# Mutations in a minibinder against the ChsH2 C-terminal OB-fold domain-containing protein

## The starting design

The starting design was a 64-residue helical minibinder, modelled against the ChsH2 C-terminal OB-fold domain-containing protein from Actinomycetota.

Target sequence: MADLAAMTDPMLGKNSAGQAVLLGGFSPQSQRSHFPRGVVCPYTAAEDVVDHELPQTGVLWACTVINSAPPGYFGKVPFGFGVVQLDDGLRIVTRIAADLPGELQIGQAMQLVVEDLPLGTSEEDGTMQIWAFTPTLDQAAT

Starting binder sequence: QMIKYLVKKYPLMAGNEKDAKKVIKIIKKFLKEEFSDSEKEIKKFEKLAKEYKKEGYSWKELLQ

The two are predicted to dock like this:
Amino acid sequence: MADLAAMTDPMLGKNSAGQAVLLGGFSPQSQRSHFPRGVVCPYTAAEDVVDHELPQTGVLWACTVINSAPPGYFGKVPFGFGVVQLDDGLRIVTRIAADLPGELQIGQAMQLVVEDLPLGTSEEDGTMQIWAFTPTLDQAAT
Amino acid sequence: QMIKYLVKKYPLMAGNEKDAKKVIKIIKKFLKEEFSDSEKEIKKFEKLAKEYKKEGYSWKELLQ
Repeated sequence: MADLAAMTDPMLGKNSAGQAVLLGGFSPQSQRSHFPRGVVCPYTAAEDVVDHELPQTGVLWACTVINSAPPGYFGKVPFGFGVVQLDDGLRIVTRIAADLPGELQIGQAMQLVVEDLPLGTSEEDGTMQIWAFTPTLDQAAT
Repeated sequence: QMIKYLVKKYPLMAGNEKDAKKVIKIIKKFLKEEFSDSEKEIKKFEKLAKEYKKEGYSWKELLQ
């Protein structure tokens, strides 16, 4: 599949409002969602999976700070790495996009974000879209 | 499929051994809570992560 899909994460889609969402699966037998979407439910092995748009928000369940750039990574360091527990209870292992990853707190509100990742050290190398979770900033004492 | 995804996506999320241990610790914590037989899943993750690291994949390949 050498097309535009190779430049985007296949697990990323858009909801009816045009907002980015992760695409997982739901299994009626397990009554659980999962990510990434598979042909079978990872918990029961049942072949009853339907498409499922995941919640866009959750809370930080676990995190750490990564100070070293992985091979081929031209994005920002340091960056957060951890687990976000989504509003429906599903846990997602994810990069955490935060200006100050050392100040992240467990239980902090998180939301899905799509960022442009540099593909090299020069602007001519271009970017690709990648997803992460980031602290929610719209919670002003409400 | 989930273990294969995690091994492919995340053991290379670090540029040195210290940070790689942090990534692995987070993934093991996740697996302990995700599965009732977490010991089996953790062993599977560790085995595949060793094999995957030997292949020398880059971040670009992980993002597909």

Binder helix 2 lay across the target's strands, with V23, I26, I27 and F30 covering a largely nonpolar surface that included target I66, F81, V83 and V93. Near one end of this helix, binder D19 hydrogen-bonded to target N67 and S68. At the other, binder E34 formed salt bridges with target R32 and R91. Helix 1 reached target F35, P36 and V93, while W59 of helix 4 rested against the target loop containing P70 and Y73.

All structures, and all verdicts on whether binding rose, fell or held steady, came from computation rather than experiment. Each design was built from, and compared with, the best one so far, called the reference.

## Design 1: L6F + F30M + E33L

Predicted binding was reduced by L6F + F30M + E33L. Binder F6 and M30 kept their predecessors' partners, whereas L33 retained target W61 but lost R91. The binder shifted, and its K9 lost a salt bridge to target D9, while its Y5 and K22 left target F35 and I66, respectively. No single mutation could be blamed.

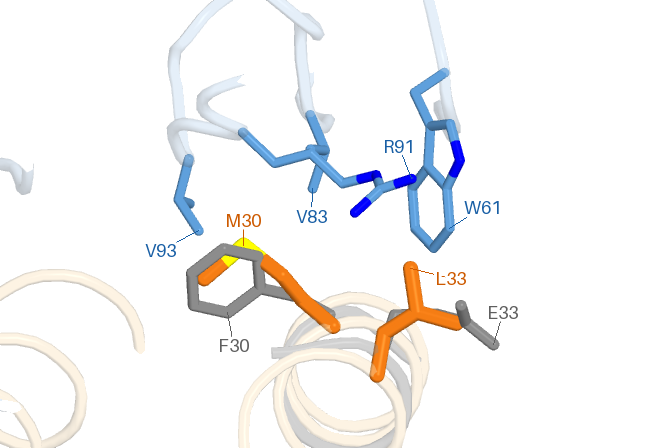
F30M and E33L near target W61, V83, R91 and V93, with old side chains in gray, new ones in orange and target residues in blue. Only one of the repeated predictions is pictured each time, with dashes for its possible hydrogen bonds; the discussion ignores those that don't recur across predictions.

## Design 2: L12K + M13A + D37N

L12K + M13A + D37N left predicted binding essentially unchanged. Binder loop residue M13 had lain against target F79 and F81, and alanine only grazed that area. Position 12 brushed target P70 before and after, and position 37 had no lasting contact. The methionine's packing therefore appeared dispensable.

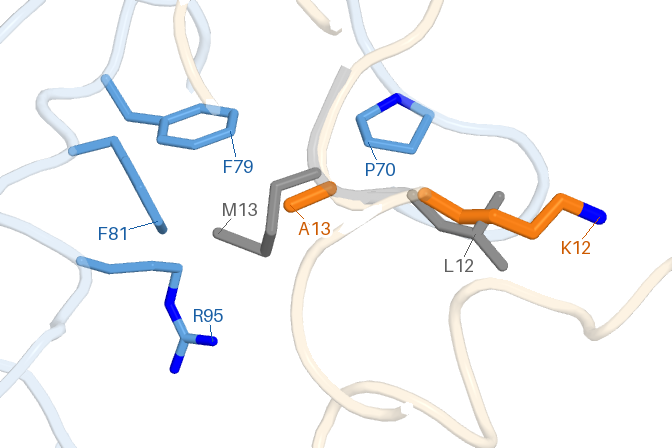
M13A and L12K near target P70, F79, F81 and R95.

## Design 3: I26R

I26R caused a large predicted loss. In the middle of binder helix 2, isoleucine had fitted against target A62, C63, T64, F81 and G82. With arginine, the binder could not be placed reliably. A long, charged side chain was probably hard to accommodate on this close-fitting, mostly nonpolar patch.

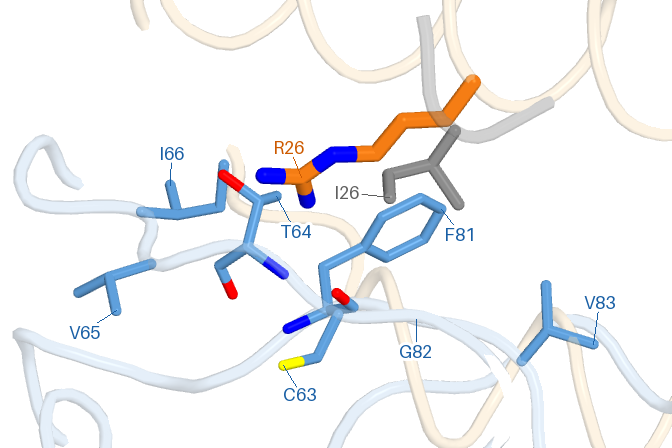
I26R laid onto the reference pose, near target C63, T64, F81 and G82.

## Design 4: Y5K + D19Q + E33W

Predicted binding was far weaker with Y5K + D19Q + E33W. No dependable binding mode emerged. In the reference, binder Y5 had contacted target F35 and P36, binder D19 had hydrogen-bonded to the target backbone at N67 and S68, and binder E33 had met target W61 and R91. Disturbing any of these separate sites might have contributed.

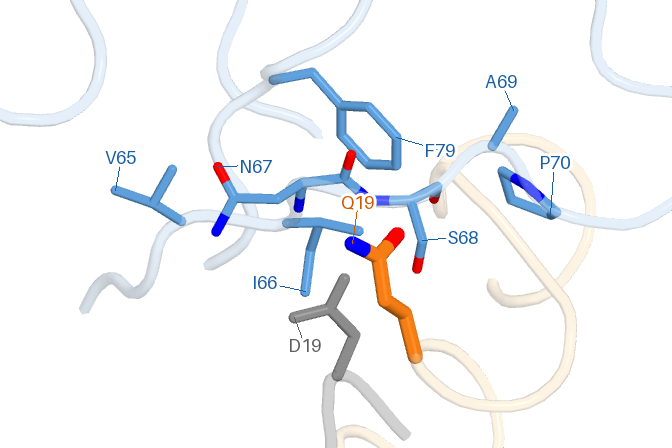
D19Q laid onto the reference pose, near target I66, N67 and S68.

## Design 5: M13F + S58D

M13F + S58D made no appreciable difference to predicted binding. Binder F13 kept target F79 and F81 and also reached R95, while binder D58 gave up the serine's faint contact with target P71. An aromatic ring fitted at position 13, but brought no evident benefit in this pairing.

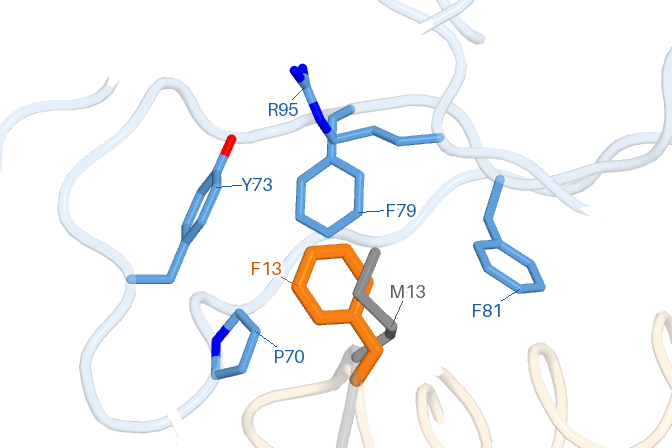
M13F near target F79, F81 and R95.

## Design 6: Q1K

With Q1K, predicted binding was unchanged. The binder's N-terminal glutamine had no persistent partner, and lysine merely skimmed target G38, presumably too little to matter.

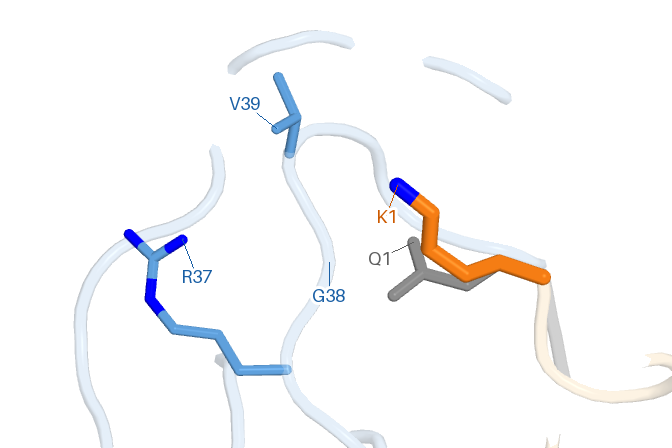
Q1K near target R37, G38 and V39.

## Design 7: M13S + S38G

M13S + S38G improved predicted binding, and this design became the reference. Binder S13 gave up the methionine's contacts with target F79 and F81, and position 38, in helix 3, stayed clear of the target. Elsewhere, binder F35 gained a contact with target P42. The mutated residues' own contacts did not explain the gain. A subtle adjustment of the binder's shape was possible, but neither mutation was tested alone.

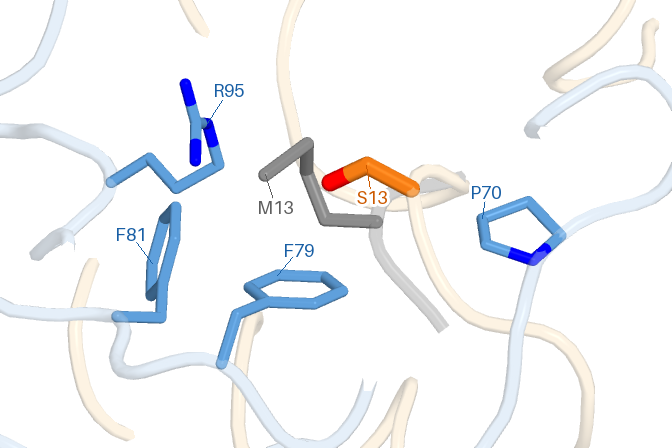
M13S near target P70, F79, F81 and R95.

## Design 8: L6W + I26K

A large predicted loss followed L6W + I26K. The binder's position became uncertain. Its L6 had rested on target V93, where tryptophan may have been too bulky, and lysine again brought a charge to the patch beneath binder position 26. The I26R result made lysine a plausible cause, without clearing L6W.

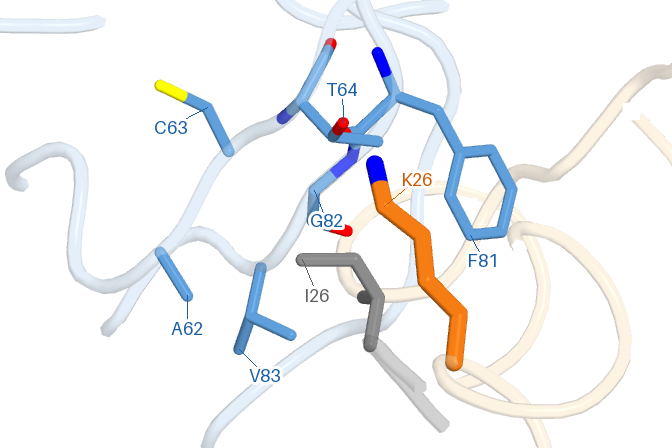
I26K laid onto the reference pose, near target A62, T64, F81 and G82.

## Design 9: K9Q + A14S + I26V

Predicted binding was stronger with K9Q + A14S + I26V, and all three mutations were carried into the new reference. Binder Q9 exchanged the lysine's salt bridge with target D9 for contact with target F81, and binder S14 lightly met target P71 instead of P70. The smaller V26 kept target T64, F81 and G82 but no longer reached A62 or C63.

Contacts also changed in and around helix 1. Binder Y5 gained target M11 and W131 and a hydrogen bond to the V93 backbone. Binder Y10 lost its own bond to that backbone and its contact with target F81, and binder M2 left target P42. Better seating of Y5 may have outweighed these losses, although the credit could not be assigned to one mutation.

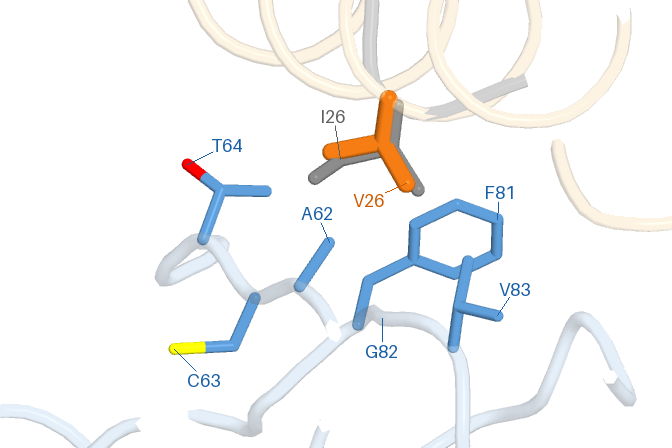
I26V near target A62, C63, T64, F81 and G82.

## Design 10: Q1M + E34D

Q1M + E34D preserved predicted binding. Binder position 1, which by now touched target G38, moved to target P36. The shorter D34 kept the hydrogen bond to target Y43 and the salt bridge to R91, but lost R32. A carboxylate engaging just one of these arginines seemed sufficient here.

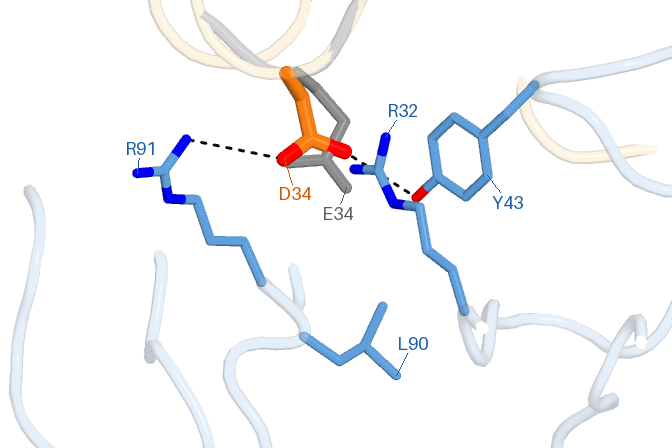
E34D near target R32, Y43 and R91.

## Design 11: V26W + F35V

V26W + F35V sharply reduced predicted binding. Binder W26 contacted target A62, C63 and T64 but not F81 or G82. Its neighbours I27, K29 and F30 lost target F81, A62 and V83, respectively, as though the large ring had propped helix 2 away from the strands. Binder V35 also lost the phenylalanine's contact with target Y43 and scarcely reached P42, so both mutations may have contributed.

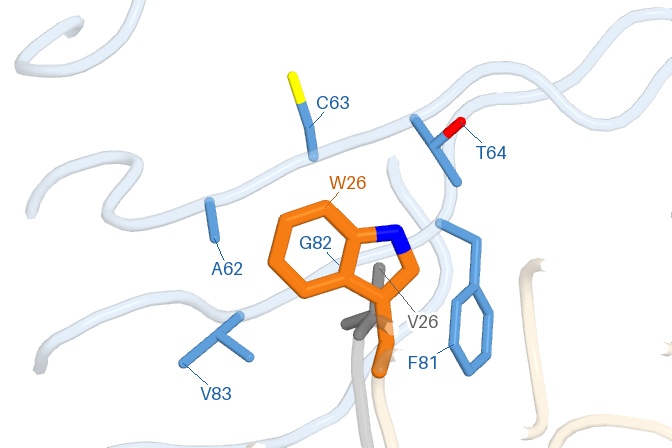
V26W near target A62, C63, T64, F81 and G82.

## Design 12: K22R

Predicted binding held steady with K22R. Like lysine, this helix 2 arginine lay along target T64 and hydrogen-bonded to the V65 backbone. It added a hydrogen bond to T64, and binder Y10 picked up target I66, without a net benefit. Either long, basic side chain appeared to suit the site.

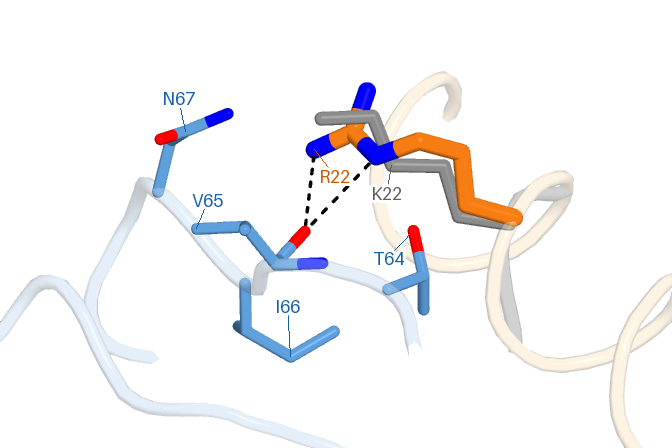
K22R near target T64, V65 and I66.

## Design 13: E34F

E34F produced a large predicted loss. Phenylalanine could not replace the glutamate's salt bridges to target R32 and R91 or its hydrogen bond to Y43. The binder adopted a different pose, with F34 against target A69, P70 and Y73. Together with the tolerance of aspartate, this suggested that an acidic group here helped set the binder's orientation.

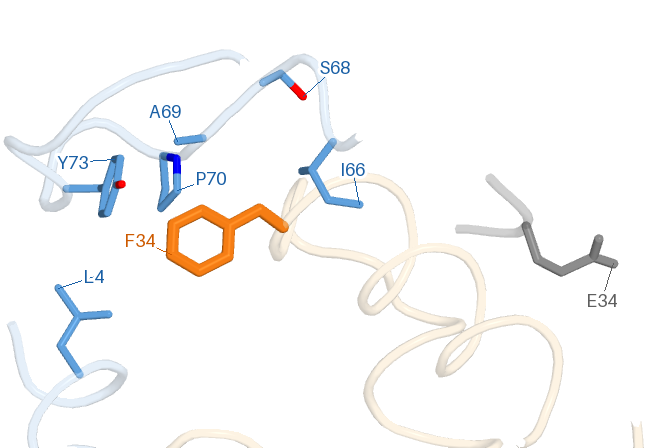
E34F, with the old binder laid onto the new pose, near target A69, P70 and Y73.

## Design 14: S58M

S58M had no clear effect on predicted binding. In the binder loop before helix 4, methionine made fuller contact with target P71 than serine had. This peripheral packing apparently added little.

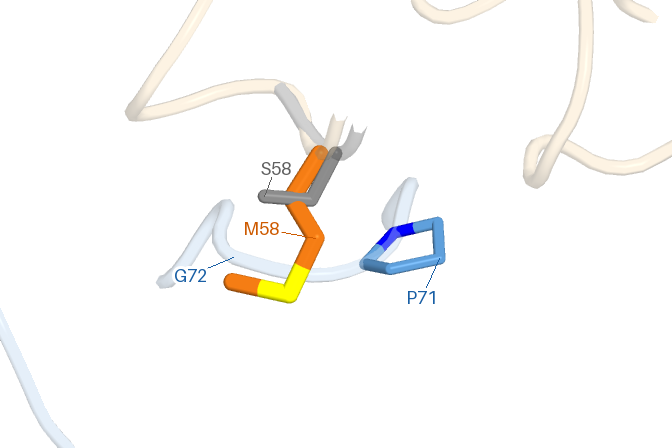
S58M near target P71 and G72.

## Design 15: K29I + S58M

Predicted binding was also unchanged by K29I + S58M. In helix 2, binder I29 kept the lysine's contact with target W61 but lost A62. Binder M58 again met target P71, and binder E33 gained a salt bridge to target R91. The charge at position 29 seemed unnecessary.

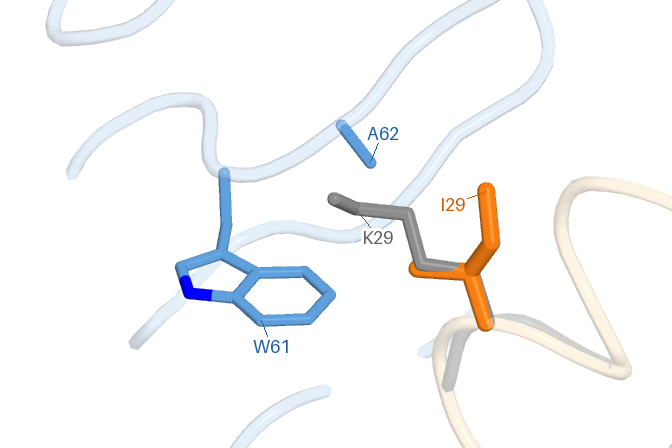
K29I near target W61 and A62.

## Design 16: E33P

With E33P, predicted binding was much weaker. Proline lost the glutamate's contact with target W61, the binder shifted, and its Y10 left target P70. Lacking a backbone NH, proline probably distorted the end of helix 2, immediately before binder E34 and F35.

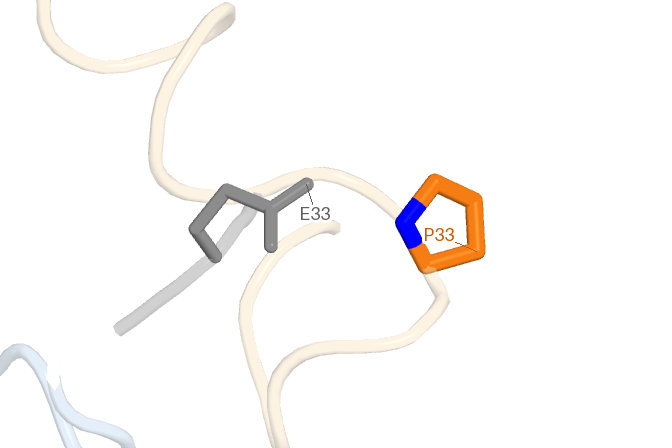
E33P, with the old binder laid onto the new pose and no target residue close enough to be drawn.

## Design 17: Q1N

Q1N neither improved nor reduced predicted binding. The shorter amide lost contact with target G38, again suggesting that the binder's first residue contributed little.

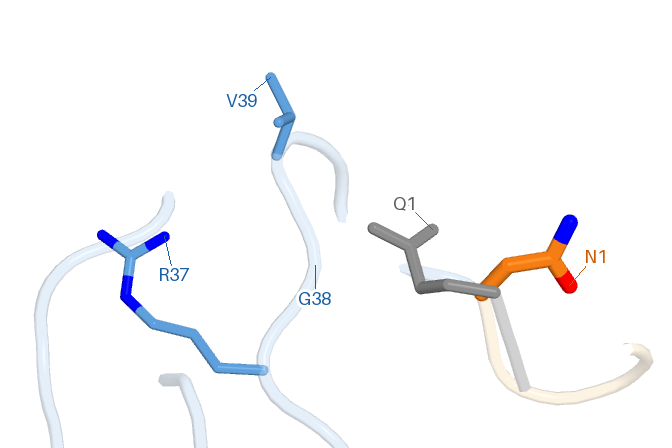
Q1N near target R37, G38 and V39.

## Design 18: L6V + K22R + F35N

L6V + K22R + F35N gave a large predicted loss. The model found no convincing placement for the binder. Since K22R alone had been neutral, suspicion fell on the other mutations. Valine shortened the side chain facing target V93, and asparagine removed the ring against target P42 and Y43. Their effects could not be separated.

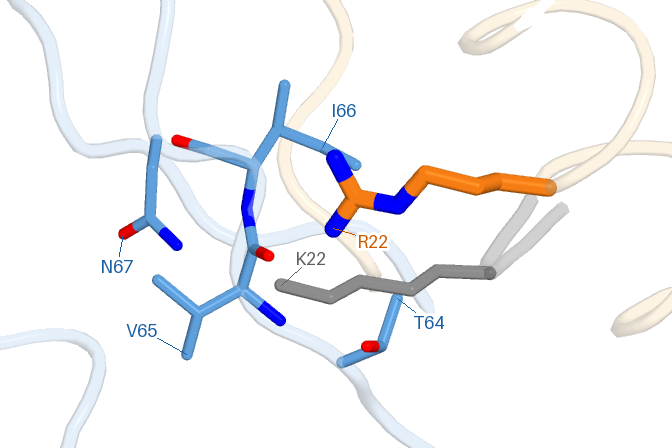
K22R laid onto the reference pose, near target T64, V65 and I66.

## Design 19: K29F

K29F yielded a predicted gain and became the reference. Binder F29 contacted target W61 and A62, as lysine had, and binder E34 added packing against target R91. An aromatic ring probably complemented the tryptophan better than a flexible, charged chain. Nonpolar character alone seemed insufficient, since isoleucine had missed A62 and brought no gain.

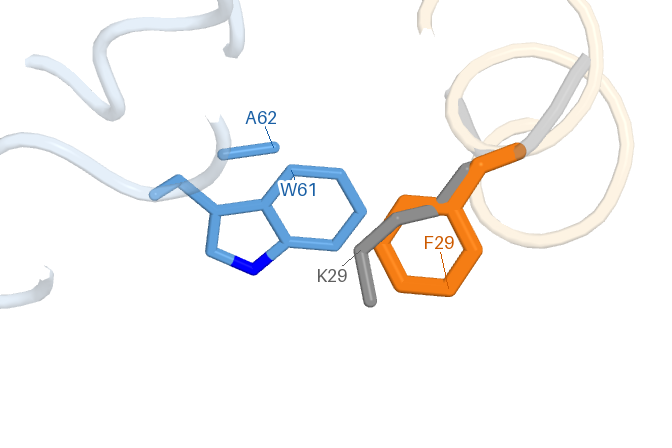
K29F near target W61 and A62.

## The final design

Design 19 was the best overall. It carried K9Q + M13S + A14S + I26V + K29F + S38G, had a confidently modelled interface, and showed far stronger predicted binding than the starting design.

Final binder sequence: QMIKYLVKQYPLSSGNEKDAKKVIKVIKFFLKEEFSDGEKEIKKFEKLAKEYKKEGYSWKELLQ

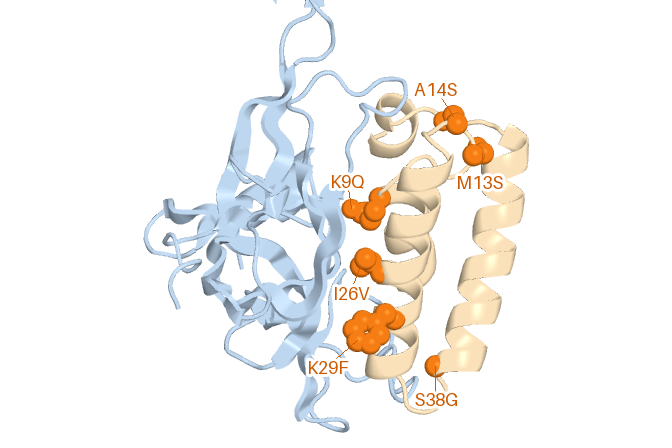
The final complex, with the target in pale blue, the binder in pale orange and side chains that differ from the start as orange spheres.

## What the predictions favored

The predictions favored a helix lying close against the target's strands. Binder position 26, over target T64, F81 and G82, suited valine or isoleucine, while designs with arginine, lysine or tryptophan there fared much worse. Nonpolar V23, I27 and F30 completed this core. An aromatic residue at binder position 29 was preferred beside target W61, and an acid at position 34 beside target R32, Y43 and R91.

Around the core, the best design retained binder Y5, L6, D19 and F35. These were changed only in combinations, all with predicted losses, so their individual importance remained uncertain. Lysine or arginine at binder position 22 served the target's V65 backbone. Binder W59 stayed against the target's P70 loop but was never varied.

Binder positions 1, 13 and 58 tolerated varied side chains, and extra contacts there brought no evident predicted gain. The changes to avoid were charge or bulk at position 26, proline at 33, and a nonpolar ring in place of the acid at 34.